# Side-chain chemistry at a minibinder interface with a MAGE domain

A site that mixes nonpolar side chains with arginine and lysine poses a chemical problem: a binder must cover the greasy surface without stranding charges away from water or a partner. Here that site lies mainly on helices of a MAGE domain-containing protein from Laurasiatheria.

Target sequence: MPTIGLLMILLRLIFMKGNSIKETEIWDFLRRLGVHPTKKHLVFRDPKKLITEDVVRQRYLDYWCILHTEPVDYKLQWGPRSNLETSKMKVLKFMAKIYNQDPKDWPAQYREALADEEARARPQPVGPTPATAPASTPSPVS

Starting 66-residue minibinder: SLLEFMERSLREAEREGFPERHIEAFRELIERARRNLGSPEDREEFAAMNLHFKLDVIEFVERRRQ

Structure prediction before any mutation:
């Protein structure tokens, strides 16, 4: 049962570390949390498979190689399915639920989560106006 | 077990001087977990809440070092 709970931890870690995170850094945090890549977890079963295969395949996380690392390392960020099915505000609300508190108790994250909510509500501008966009300043002729 | 993990997390938070109101809230959460161990969905949610609590303590310790 790969779970929304562990996925939410990954989404939180990415959010808190500037919207992308290295895979090695994720595992450093997960080990400190008692979740080990090579051991079955009592609740989450197979964390290595969940994180590196299942959530990436399902588009919950985006994943790509970082150039020039030894050994090769990868970056992860929120994938399109996570952005569609949850939000930074929902992650923050779950964090607050533990303490029966308000998301405002994390002021910096709350401001970012509000900005995220506003961005989600805003109509998108038309796509790029390519090569024919006015490149010149207004001329006297116009 | 899940309860053992949660109780260990609480002891670590106490050792690090985590704010007492948050410790008390998590203690209440452990008691809720103790009453509700029968549902797989509830066990998963409590496990996730435990991981979030541990991460809060890690961040508290990190902030203290700055």
């Amino acid at each position: 049962m790969p779970t929304i709970g562990l996925l939410m931890i990954l989404l939180r870690l990415i959010f808190m570390k500037g919207n992308s995170i290295k895979e090695t850094e994720i595992w450093d945090f997960l080990r400190r949390l008692g979740v080990h890549p090579t051991k079955k977890h009592l609740v989450f079963r197979d964390p290595k498979k969940l994180i590196t295969e299942d959530v990436v395949r399902q588009r919950y996380l985006d994943y790509w190689c970082i150039l020039h690392t030894e050994p090769v390392d990868y970056k992860l960020q929120w994938g399109p399915r996570s952005n569609l099915e949850t939000s930074k505000m929902k992650v923050l609300k779950f964090m607050a639920k533990i303490y029966n508190q308000d998301p405002k108790d994390w002021p910096a994250q709350y401001r970012e989560a509000l900005a995220d909510e506003e961005a989600r509500a805003r109509p998108q501008p038309v796509g790029p106006t390519p090569a024919t966009a006015p490149a010149s300043t207004p001329s006297p002729v116009s | 077990s899940l309860l053992e993990f949660m109780e260990r997390s609480l002891r670590e938070a106490e050792r690090e001087g985590f704010p007492e109101r948050h410790i008390e809230a998590f203690r209440e959460l452990i008691e809720r977990a103790r009453r509700n161990l029968g549902s797989p969905e509830d066990r998963e949610e409590f496990a996730a809440m435990n991981l979030h609590f541990k991460l809060d303590v890690i961040e508290f310790v990190e902030r203290r070092r700055q």

All structures and binding outcomes are computed predictions, with no measured affinities behind them.

Initially, binder helix 3 lays A48, M49, L51, H52 and L55 across a surface that includes target I9, R12, F29, F94 and I98, while helix 2 meets target Y99. Each mutant is made from, and compared with, the best design so far, called the baseline. Residues belong to the binder unless assigned to the target.

## The contact face of helix 3

E44Q with D56N is predicted to impair binding. Q44 stays against target V43 but leaves target T3. N56 still hydrogen-bonds to target R12 and Y99, but a neutral amide cannot keep the aspartate's salt bridge to the arginine. That loss may contribute, as may the helix 2 contacts lost at target Y99 and Q101.

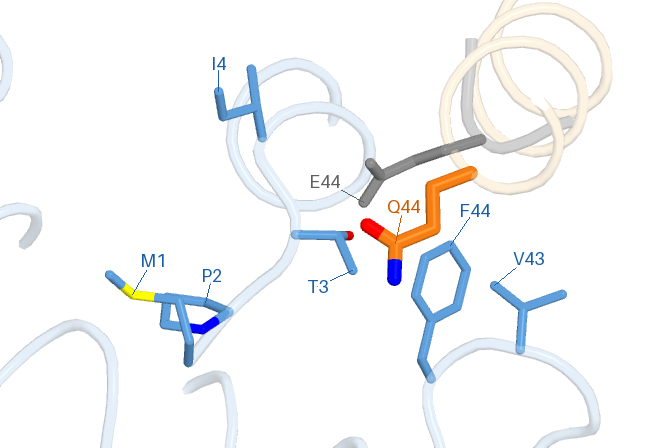
E44Q, with the old side chain gray, the new one orange and target residues, including T3 and V43, blue. Only one of the repeated predictions is pictured each time, with dashes for its possible hydrogen bonds; the description keeps to bonds found in a majority of the models.

The L55R/E62S mutant is far inferior by the score. In the baseline, L55 lies against target R12, L13 and F29, and E62 pairs with target R32. The mutant cannot be placed reliably. Plausibly, it puts a positive charge in largely nonpolar surroundings while also giving up a salt bridge.

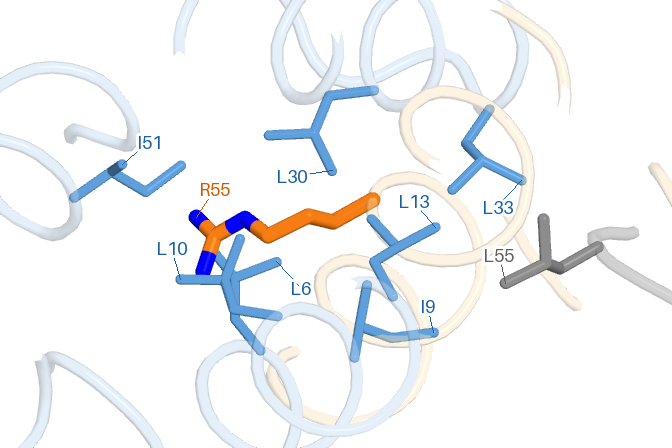
L55R, laid onto the earlier design's pose, near target I9, L13 and L33.

L51F with K54D is predicted to impair binding severely. F51 keeps the leucine's contacts with target I9, L33 and F44 but misses target V35, and D54 touches target L33 as the lysine does. Elsewhere, E59 loses its salt bridge to target R12. These modest differences do not readily explain so large a decline.

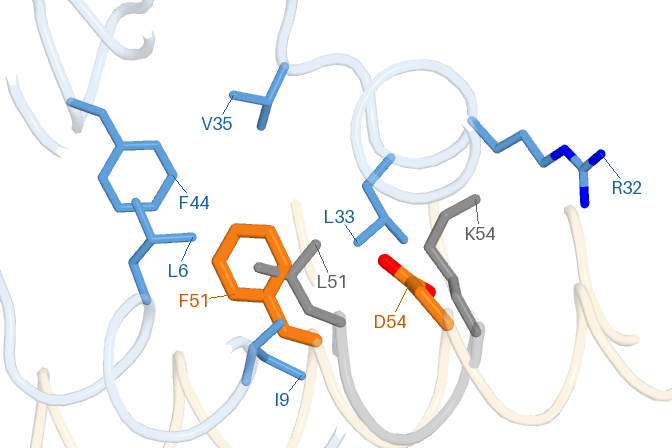
L51F and K54D beside target I9, L33, V35 and F44.

Combining F53Y and I58E gives an inferior design by the score. E58 turns packing against target R32 into a salt bridge, while the ring at 53 moves from target Y99 to target I98. H22 and A25 also lose their respective contacts with target Q101 and Y99, which may outweigh the new ion pair. The starting design remains the baseline.

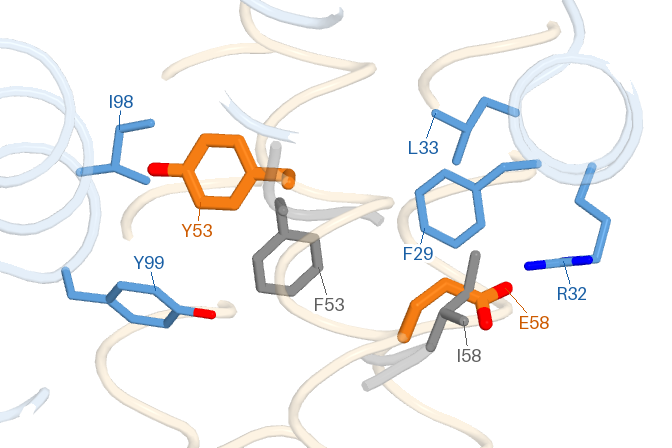
I58E and F53Y with target R32, I98 and Y99.

## Helix 2 and the interface rim

L29K with E44D is predicted to improve binding. Where L29 only grazes target I98, K29 rests against it and hydrogen-bonds to its backbone and to target N100, which E28 now also engages. The shorter D44 gives up target T3 and V43, and some packing along helix 3 is lost. Lysine's long stem and hydrogen-bonding tip seem the likelier source of the gain, although neither change is tested alone. Both are carried forward.

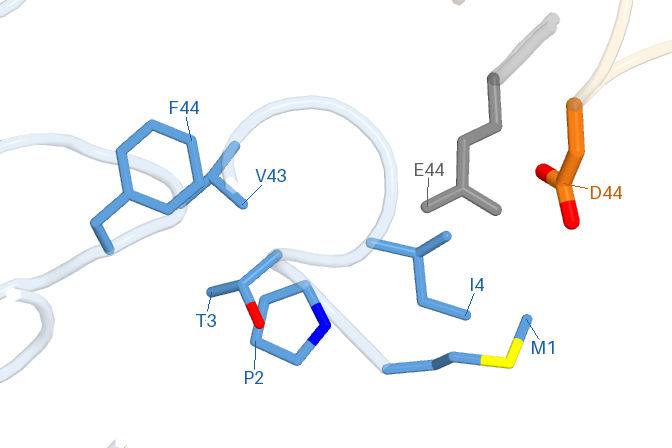
E44D near target T3, I4 and V43.

D44F with L55W leaves predicted binding about the same. Unlike the aspartate, F44 reaches target M1, P2 and V43, and W55 extends the leucine's footprint to target I9 and M16. Broader contact brings no net benefit here, and neither change is kept.

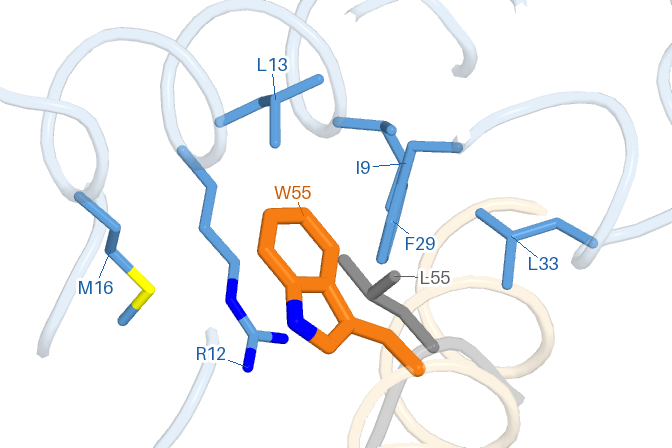
L55W among target I9, R12, L13, M16 and F29.

By the score, E45M with V61A is level with the baseline, which stands. M45 preserves packing against target F94 but forfeits the salt bridge to target K97, suggesting that this ion pair is dispensable. Neither valine nor alanine at 61 makes lasting contact with the target.

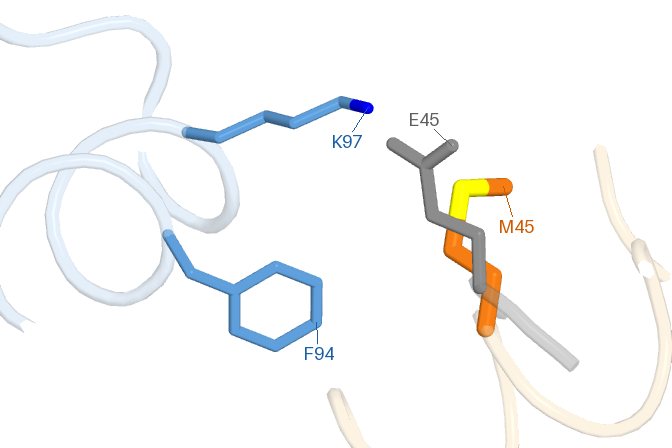
E45M beside target F94 and K97.

## The central pocket and its neighbors

K29L with H52F makes little difference to predicted binding. Histidine at 52 contacts target I9, R12, F94 and I98, and phenylalanine adds target M8 and M95. Meanwhile, the return to leucine removes the hydrogen bonds made by K29 and E28. A gain in the pocket may be cancelling a loss at the rim, and the baseline is unchanged.

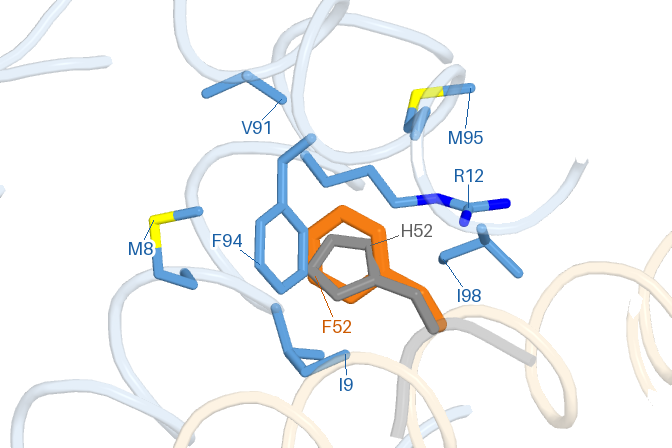
H52F among target M8, I9, R12, V91, F94, M95 and I98.

S39T with H52F is superior by the score. F52 again reaches target M8 and M95, giving up histidine's hydrogen bond to target R12, while loop position 39 has no stable target contact before or after. With K29 retained this time, the result supports a nonpolar ring in this mostly hydrophobic pocket, though an indirect effect of T39 remains possible. Both changes enter the baseline.

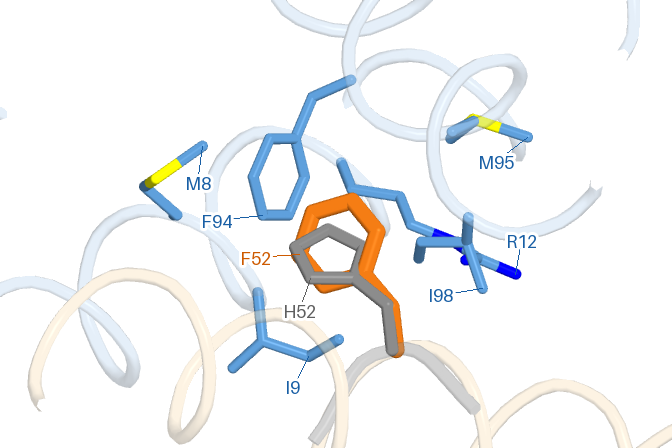
H52F with target M8, R12, F94 and M95.

L55W with E62Q is predicted to impair binding. W55 exchanges target I9 for target M16, and neutral Q62 only brushes target R32, with which the glutamate forms a salt bridge. Added packing by A48 and L51 does not compensate. Since tryptophan is tolerated alongside D44F, the lost ion pair is the stronger suspect, although the baseline has since changed.

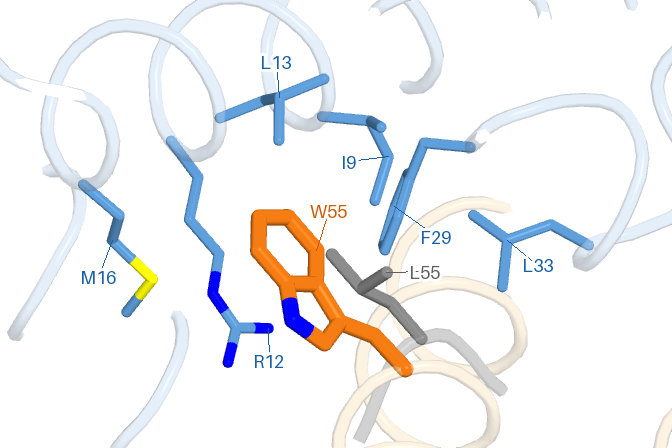
L55W beside target I9, L13, M16 and F29.

The F52Y/D56Y mutant is markedly inferior by the score. Y52 hydrogen-bonds to the backbone of target G5 but leaves target M8 and R12. Y56 reaches target Q101 and W106 at the expense of the salt bridge to target R12. The binder shifts, with H22 and A25 losing their hold on target Y99, so the added bulk may not fit the original arrangement.

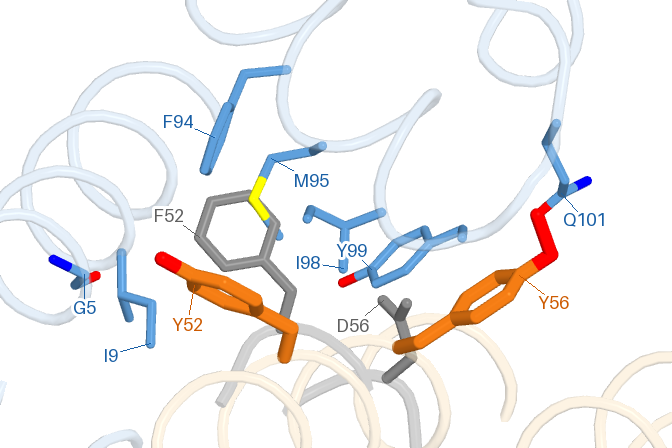
F52Y and D56Y with target G5, F94, Y99 and Q101.

Together, A25M and F52L are predicted to impair binding. M25 adds target N100 to the alanine's contact with target Y99, whereas L52 no longer reaches target M8. Target R12 also loses its packing with L55 and its salt bridge with D56. Leucine may underfill the pocket, though M25 could share responsibility. The baseline keeps A25 and F52.

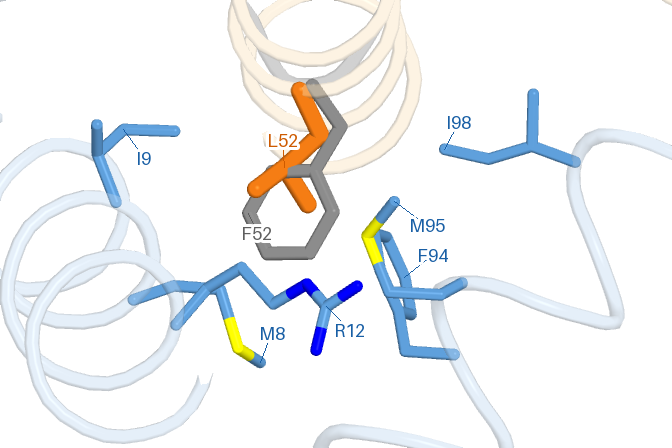
F52L among target M8, I9, R12 and F94.

## The C-terminal end of helix 3

I58M with E59R is predicted to improve binding. M58 retains target F29 and R32 but releases target L33. Position 59 gives up salt bridges to target R12 and K17 and contact with target F29; the arginine instead lies against target M16, close to the like charge of target R12. The contacts do not explain the gain, since simple electrostatics would suggest the opposite. Both changes are carried forward.

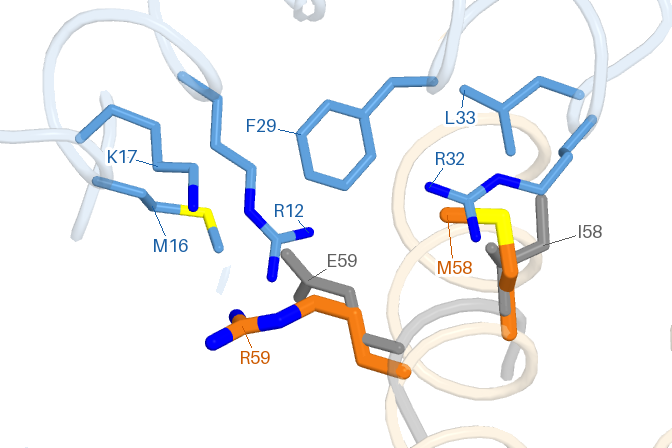
I58M and E59R near target R12, M16, K17, F29 and R32.

## Packing around target F94 and Y99

D44N with A48L is far inferior by the score. In the baseline, D44 touches target I4 and A48 sits against target G5 and F94. No dependable pose emerges for the mutant. An alanine facing a glycine lets helices approach closely, so crowding by leucine is a reasonable inference, although it is not separated from the lost charge at 44.

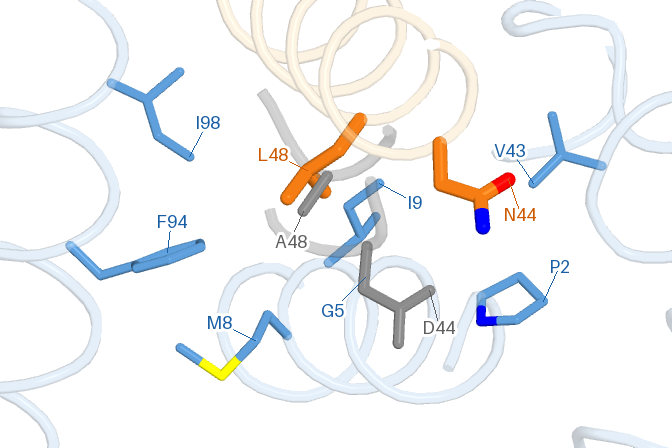
A48L and D44N near target P2, G5 and F94.

F18M with A25I is predicted to impair binding greatly. Beforehand, F18 only skims target Y99 and A25 rests against it; afterward, the binder's placement is uncertain. A branched isoleucine may fit poorly there, or replacing F18 may disturb the binder's own fold.

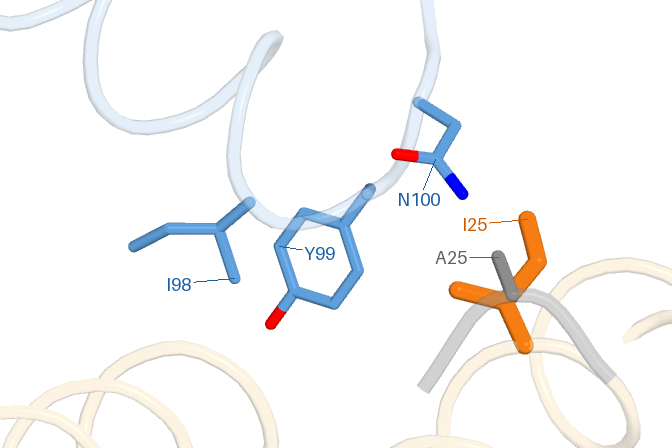
A25I beside target I98, Y99 and N100.

By the score, M49W with F52Y is also far inferior. Baseline M49 contacts target F94, K97 and I98, next to the pocket holding F52. The mutant yields no trustworthy pose, but a bulky indole and a hydroxyl in nonpolar surroundings could each be costly.

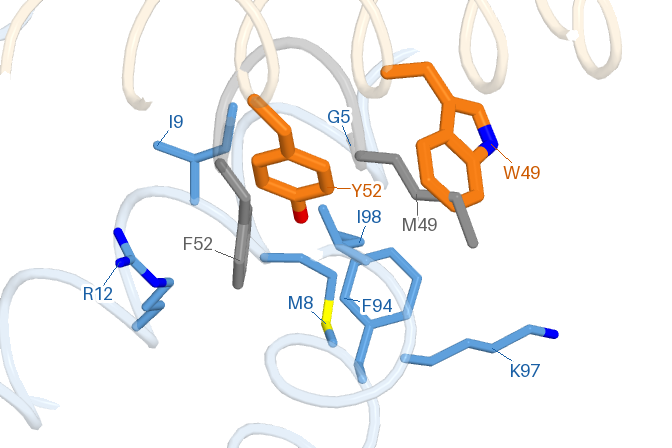
F52Y and M49W with target M8, R12, F94, K97 and I98.

## The interface as a whole

The best design carries L29K, S39T, E44D, H52F, I58M and E59R. It is far superior to the start by the score, and its interface is predicted with confidence.

Final sequence: SLLEFMERSLREAEREGFPERHIEAFREKIERARRNLGTPEDRDEFAAMNLFFKLDVMRFVERRRQ

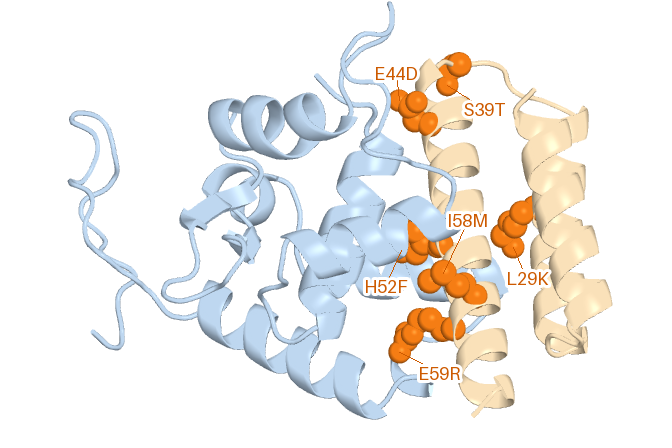
The final complex, with the target pale blue, the binder pale orange and side chains that differ from the start as orange spheres.

The predictions favor a nonpolar helical face centered on phenylalanine at 52, which fits among target M8, I9, R12, V91, F94, M95 and I98. Around it sit a small A48, a flexible M49 and leucines at 51 and 55. At the edges, the favored design pairs acidic D56 and E62 with target R12 and R32, sets A25 and F53 against target Y99, and uses K29 to hydrogen-bond around target I98 and N100. M58 and R59 are favored as a pair, while positions 44 and 45 appear more permissive.

Because the changes come in pairs, advice on any single position is inferred. With that limit, the predictions argue against leucine at 48, tryptophan at 49, isoleucine at 25, tyrosine or leucine at 52, arginine at 55, and removal of the negative charge at 56 or 62.